Mutating a nanobody against ribonuclease HII

The target is ribonuclease HII from a Candidatus Saccharibacteria bacterium.

Target sequence: MRLENSLRRDGKLFVCGIDEVGRGCLAGPLVAAAVILPANWRKPLKDSKLLSAQMREELNEYILEKSLASGIGWVDNFDVDELGLTQSVRLAYMRALEDMNSGFSIAVIDGNYNYLDDFEVAQTLIKADQKVSCVAAASIIAKVARDKYMSKQSEIHPEYDFIKNVGYGTKKHREALMNNGLTSLHRKSFCKAFL

Starting nanobody, numbered sequentially rather than by an antibody scheme: QVQLQESGGGSVQPGGSLTLSCAASGYTDSIRAMGWFRQAPGKENEGVAAIEIKSGSTTYADSVKGRFTISRDNAKDTVYLRMNSLKPEDTAIYYCASLQVDVRPPFGGLYWGQGTQVTVSS

The two are predicted to dock like this:
Amino acid sequence: MRLENSLRRDGKLFVCGIDEVGRGCLAGPLVAAAVILPANWRKPLKDSKLLSAQMREELNEYILEKSLASGIGWVDNFDVDELGLTQSVRLAYMRALEDMNSGFSIAVIDGNYNYLDDFEVAQTLIKADQKVSCVAAASIIAKVARDKYMSKQSEIHPEYDFIKNVGYGTKKHREALMNNGLTSLHRKSFCKAFL
Amino acid sequence: QVQLQESGGGSVQPGGSLTLSCAASGYTDSIRAMGWFRQAPGKENEGVAAIEIKSGSTTYADSVKGRFTISRDNAKDTVYLRMNSLKPEDTAIYYCASLQVDVRPPFGGLYWGQGTQVTVSS
Repeated sequence: MRLENSLRRDGKLFVCGIDEVGRGCLAGPLVAAAVILPANWRKPLKDSKLLSAQMREELNEYILEKSLASGIGWVDNFDVDELGLTQSVRLAYMRALEDMNSGFSIAVIDGNYNYLDDFEVAQTLIKADQKVSCVAAASIIAKVARDKYMSKQSEIHPEYDFIKNVGYGTKKHREALMNNGLTSLHRKSFCKAFL
Repeated sequence: QVQLQESGGGSVQPGGSLTLSCAASGYTDSIRAMGWFRQAPGKENEGVAAIEIKSGSTTYADSVKGRFTISRDNAKDTVYLRMNSLKPEDTAIYYCASLQVDVRPPFGGLYWGQGTQVTVSS
């Protein structure tokens, strides 16, 4: 809670963490989450990519139970193709904040690009998902939601190894594209090299 | 919608004390936290203190830490701001605000009271 406590001391009393998952995927949605944690939060959180699936699911349930507010925003693969990545991340962030349906004093965004810059309600921090508890919480929520979606899709499209790659362009995924072509989940604009 | 009503503002000498109160009414079941914010002439709105309803955890801005205390009446939807050792820099309009869920505010907005003036001057 170091950055959150520093922001609170500066008068930003309600700190919201925002993060997304699925930017670089060849298939599936882009998913974002927004989270406000209690000021007395003590549970250690890790970057969602470093946790086992079972540990992420347990932490996800704990975060949803204990947070002051949370929300999830979805942007499907068709919208990613139409809007491009920057506008899709922005849309996912806006949808997560709308779903959270709560006010906040400031949002902290992972990375170095402020997708909400024109609202003057956010700041960026590189590696915020490793440094800021509310951003780490958002990463976990978004990751669990997206992974569950891709796991269900692996049952419909078993040839693409979605259960393991969750839509990212692994070797097996790229080979499946060359052998079987695109599904309705694929981001056509990201898949040009494999067609 | 929630309604927030502040009271207890006024004029005091430097070093004096005041206690502000904020009563919440209406759709209060959705309140997760309440806080005090202030705006001095020509300055940005700044958070002063907050209290979380479920945990009772309190948060303070550095500018008031050790001098101001936020508390809540457990039997009522009312929060208090006890202000000790007041300085001329504390002169501002003080607003109560609530963090609510499942009640749709403006994007990123909090629910605000009308404000109460605190003036610290000799």

All structures and binding changes here are computed predictions, and none has been confirmed by measurement.

1. E52F+P105L. The binder's Glu52, in CDR2, lies against target Pro38, Ala39 and Leu68 and hydrogen bonds to the Ala39 backbone, while Pro105, in CDR3, grazes target Asn101 through Gly103. The pair is predicted to hurt binding badly. The mutant has no reliable docked structure, so its contacts are unknown. Phenylalanine cannot make the side-chain hydrogen bond, which may contribute.

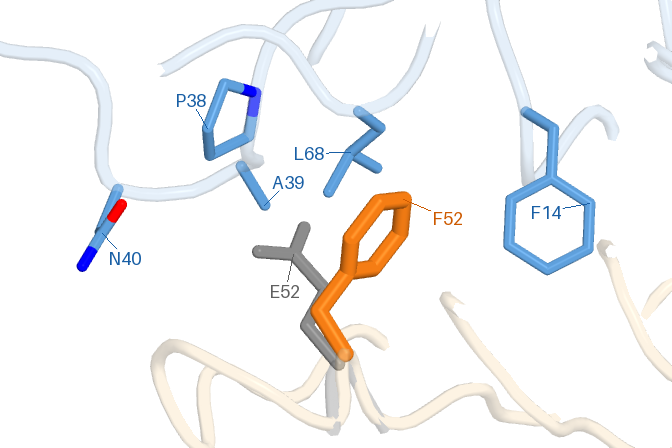
E52F overlaid on the parent's pose near target Pro38, Ala39 and Leu68, with the old side chain gray, the new one orange and target residues blue. Only one of the repeated predictions is pictured each time, with dashes for its possible hydrogen bonds; the description keeps to bonds found in a majority of the models.

2. L99H+G109Y. In CDR3, Leu99 rests on a hydrophobic patch of target Phe14, Ile36 and Leu68, and Gly109 just reaches target Gly103. These mutations yield a far looser predicted binder, with no dependable pose. Polar histidine may suit that greasy patch poorly, and tyrosine adds bulk where there was none.

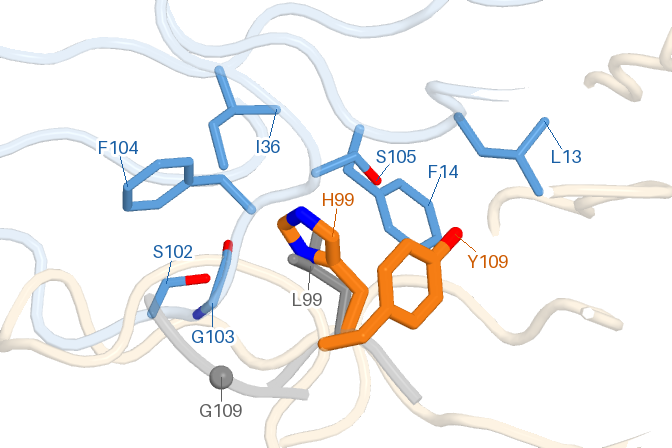
L99H+G109Y overlaid on the parent's pose near target Phe14, Ile36 and Gly103.

3. E52D+L99Y. Glu52 bonds to the target's Ala39 backbone, and Leu99 covers its Phe14 patch. Bottom line: much poorer predicted binding. The placement is again uncertain. Aspartate keeps the charge but is a carbon shorter and may not reach Ala39, while tyrosine may be too large for leucine's spot.

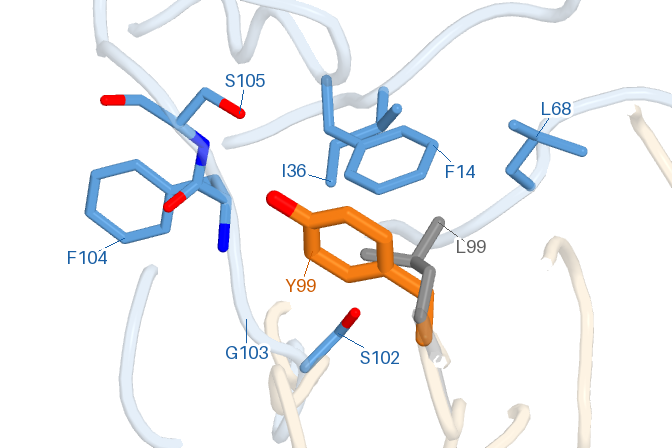
L99Y overlaid on the parent's pose near target Phe14, Ile36 and Leu68.

4. E52S+Q100N+P105E+G108A. Along with Glu52 and its bond to target Ala39, this replaces CDR3 residues that only skim the target's Asn101 to Phe104 loop. Binding is expected to fall sharply relative to the parent. No trustworthy complex emerges. Serine is probably too short to do glutamate's job, though any of the mutations could be responsible.

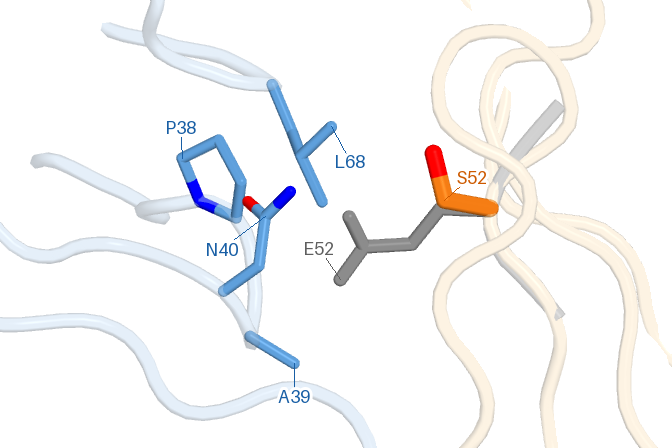
E52S overlaid on the parent's pose near target Pro38, Ala39 and Leu68.

5. R32K+F107I. Arg32, in CDR1, leans on target Leu68, and Phe107, in CDR3, meets target Leu97 and Phe119. With both mutations in place, the target is predicted to be engaged better than by the parent. Ile107 contacts target Met94, Phe104 and Phe119, while Lys32 only brushes Leu68. The binder's Arg104 gains a hydrogen bond to the target's Asn101 backbone, and its Ser57 leaves target Asn40. A compact hydrophobe may let CDR3 settle more closely, although the mutations are not tested separately. This mutant becomes the parent.

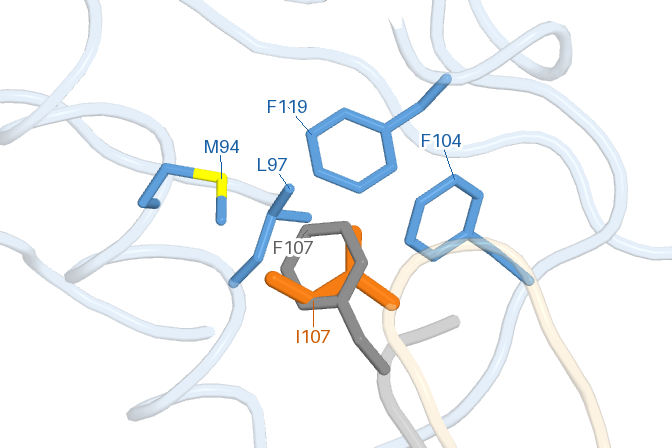
F107I with target Met94, Leu97, Phe104 and Phe119.

6. A33V+G108P. The binder's Ala33 sits against target Phe14, and Gly108 lightly touches target Phe104 and Val121. The combination is predicted to hurt binding severely, and the complex cannot be modelled with confidence. Valine may crowd Phe14, while proline restricts the loop's shape and removes a backbone NH.

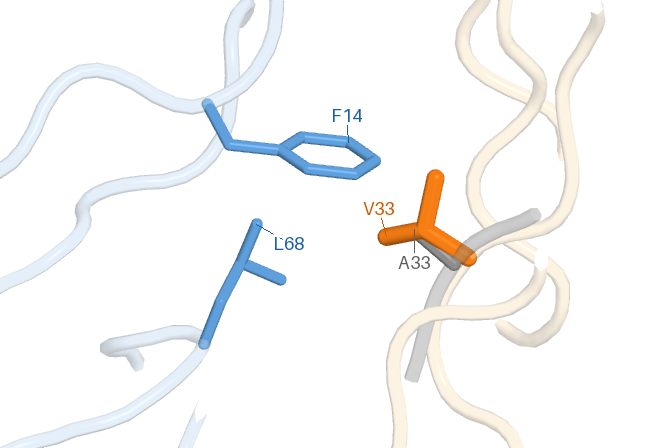
A33V with target Phe14 and Leu68.

7. D102G+P105R. In CDR3, Asp102 makes a backbone-to-backbone hydrogen bond with target Asn101, and Pro105 rests on target Ser102. The mutant is a tighter binder in the prediction. Gly102 keeps the backbone bond. Arg105 retains the Ser102 contact and bonds to the Asn101 backbone, as the binder's Arg104 lets go of it. Nearby, Gly108 now pairs with the backbone of target Phe104, and Ile107 contacts target Leu97 and Glu98. Gaining a glycine and losing a proline plausibly frees CDR3 to follow the target's loop. Both mutations are carried forward.

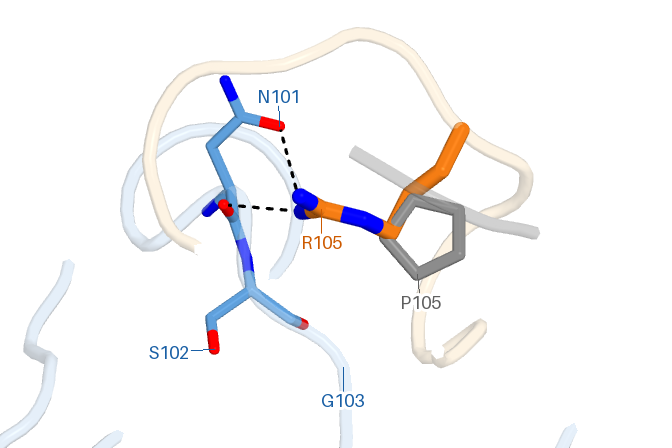
P105R with target Asn101, Ser102 and Gly103.

8. E52N+I53T. Glu52 contacts target Pro38 and Leu68 and bonds to the Ala39 backbone, whereas its neighbor Ile53 has no consistent target contact. Bottom line: binding is predicted to be far poorer. Asn52 loses the hydrogen bond and only grazes Pro38 and Leu68, and Thr53 stays off the target. New CDR3 contacts with target Ser102 and Ala69 do not compensate. This is the clearest hint that glutamate's reach matters, though I53T could also disturb CDR2.

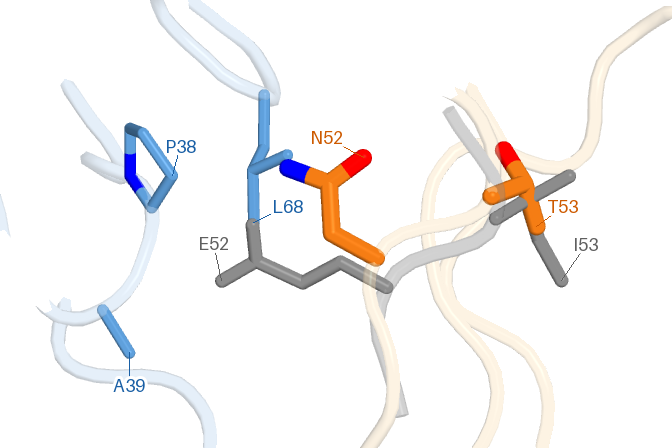
E52N+I53T with target Pro38, Ala39 and Leu68.

9. L99F+G102D. Leu99 touches target Phe14, Ile36, Leu68 and Gly103, and Gly102 holds the backbone bond to target Asn101. Binding is expected to drop far below the parent's, and no credible pose is found. Phenylalanine is hydrophobic but may be the wrong shape here. Restoring Asp102 could also undo some of the previous gain.

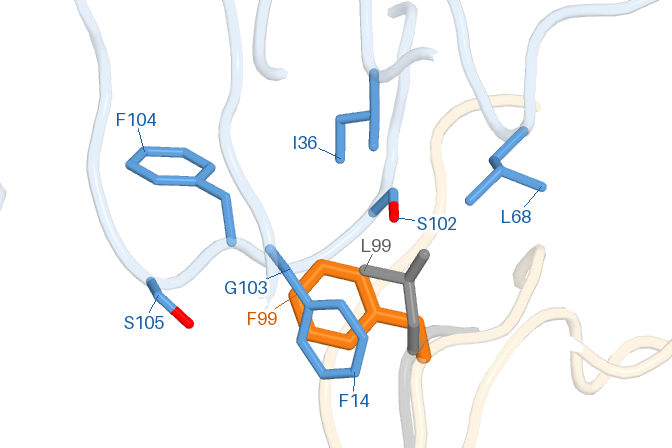
L99F overlaid on the parent's pose near target Phe14, Ile36 and Leu68.

10. E52I+S57G+G102R+I107V. The binder's Glu52, Ser57 and Gly102 hydrogen bond to target Ala39, Asn40 and Asn101 respectively, and Ile107 lies on the helix bearing target Met94, Leu97 and Glu98. The mutant is predicted to engage the target much worse than the parent. Its docking is too uncertain to assign a cause, but it removes the hydrogen-bonding side chains at 52 and 57 and trims a hydrophobic contact.

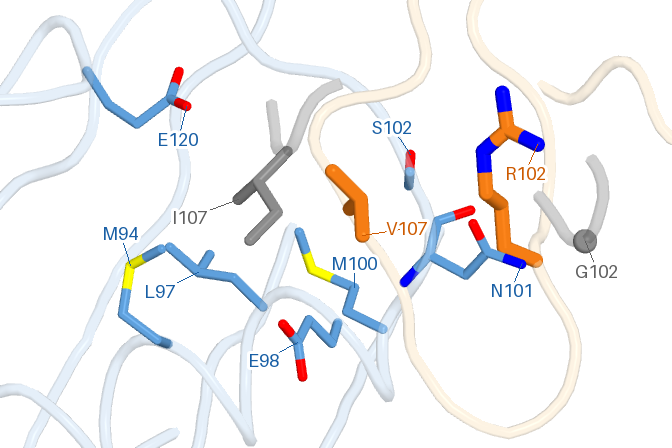
I107V+G102R overlaid on the parent's pose near target Met94, Leu97, Glu98 and Asn101.

11. E52V+L99H. Glu52 supplies the bond to target Ala39, and Leu99 covers target Phe14, Ile36 and Leu68. These mutations are computed to hurt binding greatly, leaving no well-defined complex. The chemistry looks backwards, with a nonpolar residue where a hydrogen bond was and a polar ring on a hydrophobic surface.

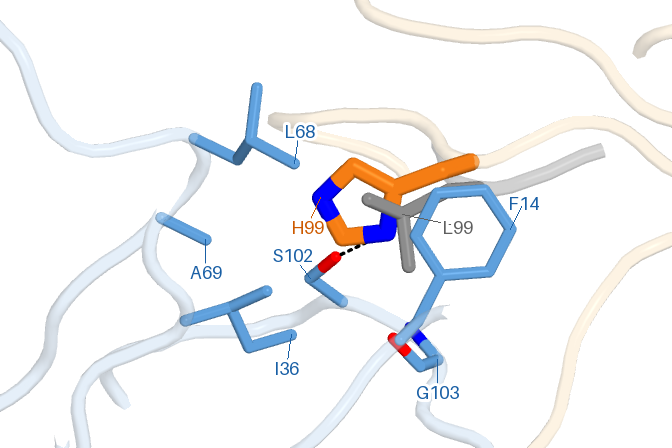
L99H with target Phe14, Ile36 and Leu68.

12. K32M+G108Q. The binder's Lys32 lies along target Leu68, and Gly108 pairs with the backbone of target Phe104. The result is a much looser predicted binder. Met32 keeps the Leu68 contact. Gln108 presses against target Phe104, Phe119 and Val121, but the backbone bond is gone, and a new one from the binder's Gln100 to target Ser102 does not make up for it. A side chain at 108 may hold the two backbones apart, so added contact need not help.

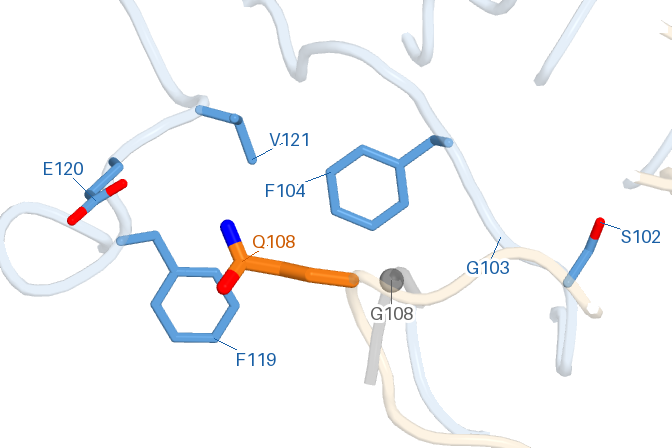
G108Q with target Phe104, Phe119 and Val121.

13. E52S+S57G+L99F+L110V. Glu52 and Ser57 bond to target Ala39 and Asn40, while the binder's Leu99 and Leu110 both touch target Phe14 and Gly103. Bottom line: far poorer predicted binding. There is no reliable structure to inspect, but stripping CDR2 of those bonds while reshaping the cover over Phe14 probably disrupts too much at once.

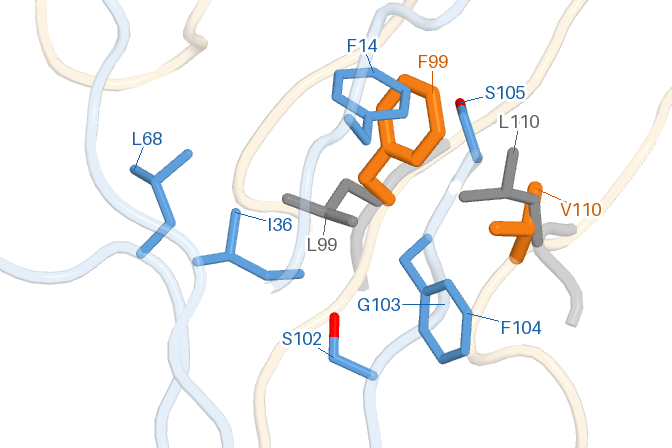
L99F+L110V overlaid on the parent's pose near target Phe14, Ile36 and Gly103.

14. S57G+T59L. In CDR2, Ser57 hydrogen bonds to target Asn40, and Thr59 rests against target Arg8. Binding is expected to decrease relative to the parent. Leu59 keeps Arg8 and adds target Ala39, but Gly57 loses contact. CDR3 also shifts, gaining contacts with target Ser102 and Ala69 while Leu99 slips off target Ile36. The lost Asn40 bond and a floppier CDR2 may outweigh the extra packing.

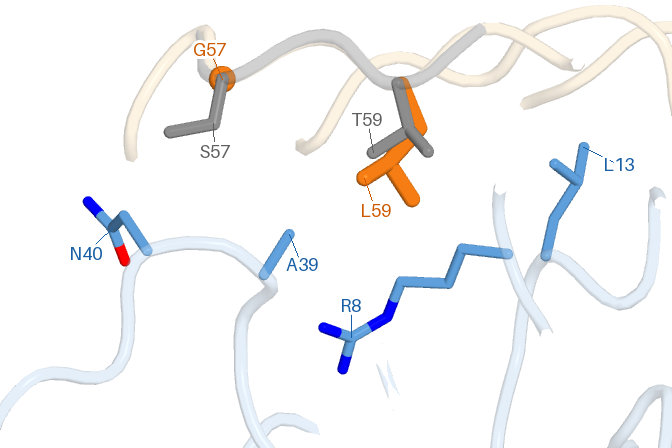
T59L+S57G with target Arg8, Ala39 and Asn40.

15. A33L+L110I. The binder's Ala33 and Leu110 both meet target Phe14, and Leu110 also touches target Gly103. With these mutations, predicted engagement is far worse than the parent's. Both new side chains still reach Phe14, but Ile110 loses Gly103. The binder's Ala50 also lifts off target Leu13 and Phe14, and its Glu52 off target Leu68. Extra bulk at 33 probably wedges the surfaces apart, which would fit the A33V mutant too.

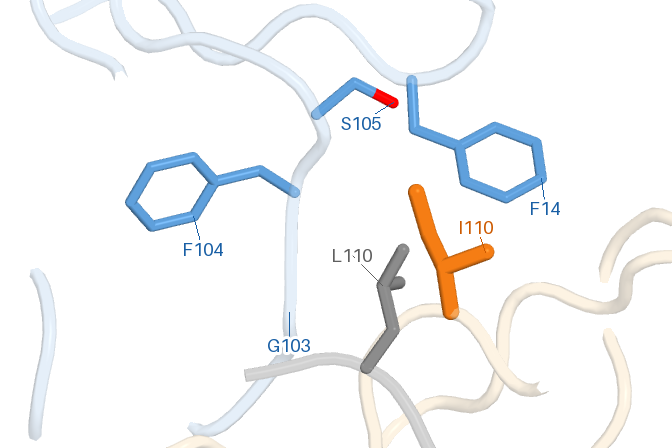
L110I with target Phe14 and Gly103.

16. T59I+Q100T+R104N+G109S. Thr59 contacts target Arg8. In CDR3, Gln100 and Gly109 skim the target's Asn101 to Gly103 stretch, and Arg104 has no steady partner. The set is predicted to help binding. Ile59 spans target Arg8 and Ala39, while the new CDR3 residues touch only lightly. The binder's Val101 gains target Ala69, and Ile107 loses target Met94. Added hydrophobic contact at 59 is a possible reason, but leucine makes the same contacts in mutant 14, so the other mutations or keeping Ser57 may matter. This is the new parent.

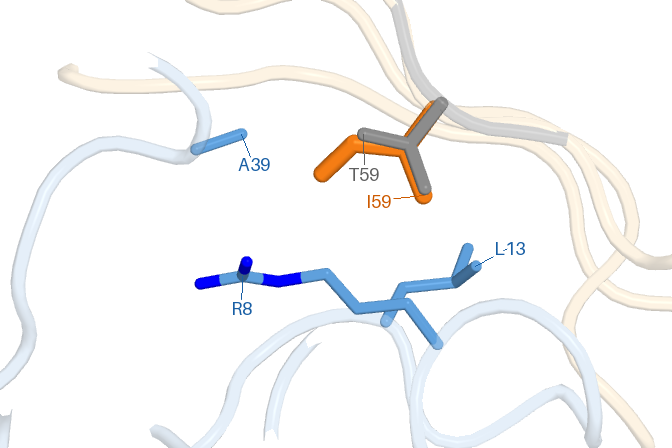
T59I with target Arg8, Leu13 and Ala39.

17. L99I+T100S+R105K+G108D. Leu99 contacts target Phe14 and Ile36, Thr100 grazes the target's Asn101 loop, and Arg105 and Gly108 bond to the backbones of target Asn101 and Phe104. These mutations yield a looser binder in the model. Ile99 keeps leucine's contacts and Ser100 remains peripheral. However, Lys105 and Asp108 give up their hydrogen bonds, and the binder's Gly102 loses its own to Asn101. Even a conservative-looking set can apparently unzip the two loops.

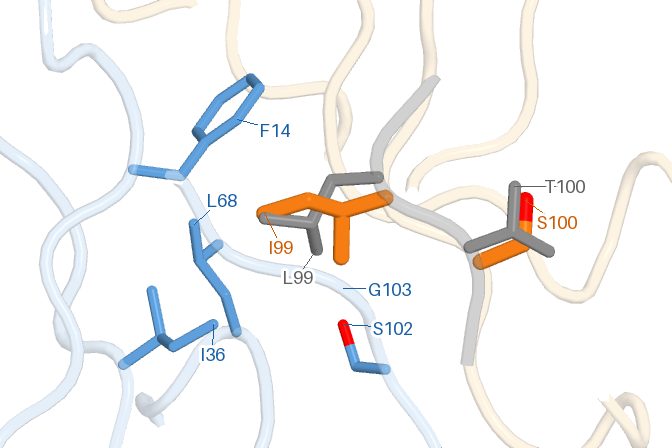
L99I+T100S with target Phe14, Ile36 and Ser102.

18. I59V+L99T+G102N+I107F. Ile59 bridges target Arg8 and Ala39, Leu99 covers target Phe14 and Ile36, Gly102 bonds to target Asn101, and Ile107 meets target Leu97, Glu98 and Phe119. Bottom line: much poorer predicted binding. Val59 loses Ala39, Thr99 loses Ile36 while gaining a backbone bond to target Gly103, and Phe107 trades Leu97 for Met94. Neither Asn102 nor Arg105 bonds to Asn101. Smaller side chains at 59 and 99 and a displaced CDR3 probably share the blame.

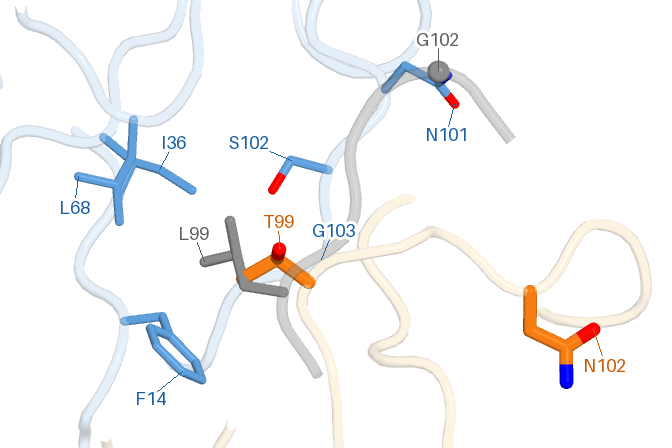
L99T+G102N with target Phe14, Ile36, Asn101 and Gly103.

The best design overall is mutant 16, which carries R32K+T59I+Q100T+D102G+R104N+P105R+F107I+G109S. It is predicted to bind far better than the starting nanobody, and its interface is modelled with confidence.

Final sequence: QVQLQESGGGSVQPGGSLTLSCAASGYTDSIKAMGWFRQAPGKENEGVAAIEIKSGSTIYADSVKGRFTISRDNAKDTVYLRMNSLKPEDTAIYYCASLTVGVNRPIGSLYWGQGTQVTVSS

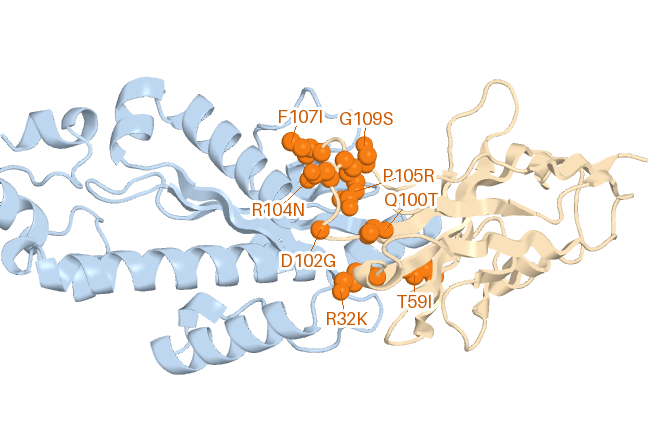
The final complex, with the target pale blue, the binder pale orange and side chains that differ from the start as orange spheres.

So what does this target want? Mutations always come in groups here, so single-position preferences are inferences. The predictions favor a close hydrophobic fit around target Leu13, Phe14 and Ile36, with small alanines at binder positions 33 and 50, Phe37 in the framework, and leucines at 99 and 110. In CDR2 they favor Glu52 reaching the target's Ala39 backbone, Ser57 retained, and isoleucine at 59 spanning target Arg8 and Ala39. The framework's Gly47 and Asp62 make backbone bonds to target Gly11 and Arg9, but neither is ever varied.

In CDR3, the predictions favor hydrogen bonds to the target's Asn101 to Phe104 backbone, made by glycines at 102 and 108 and arginine at 105, with Ile107 against target Leu97, Glu98 and Phe119. They argue against replacing Glu52, enlarging Ala33, putting a ring or a polar residue at 99, or substituting Gly108, even when the new side chain touches more of the target.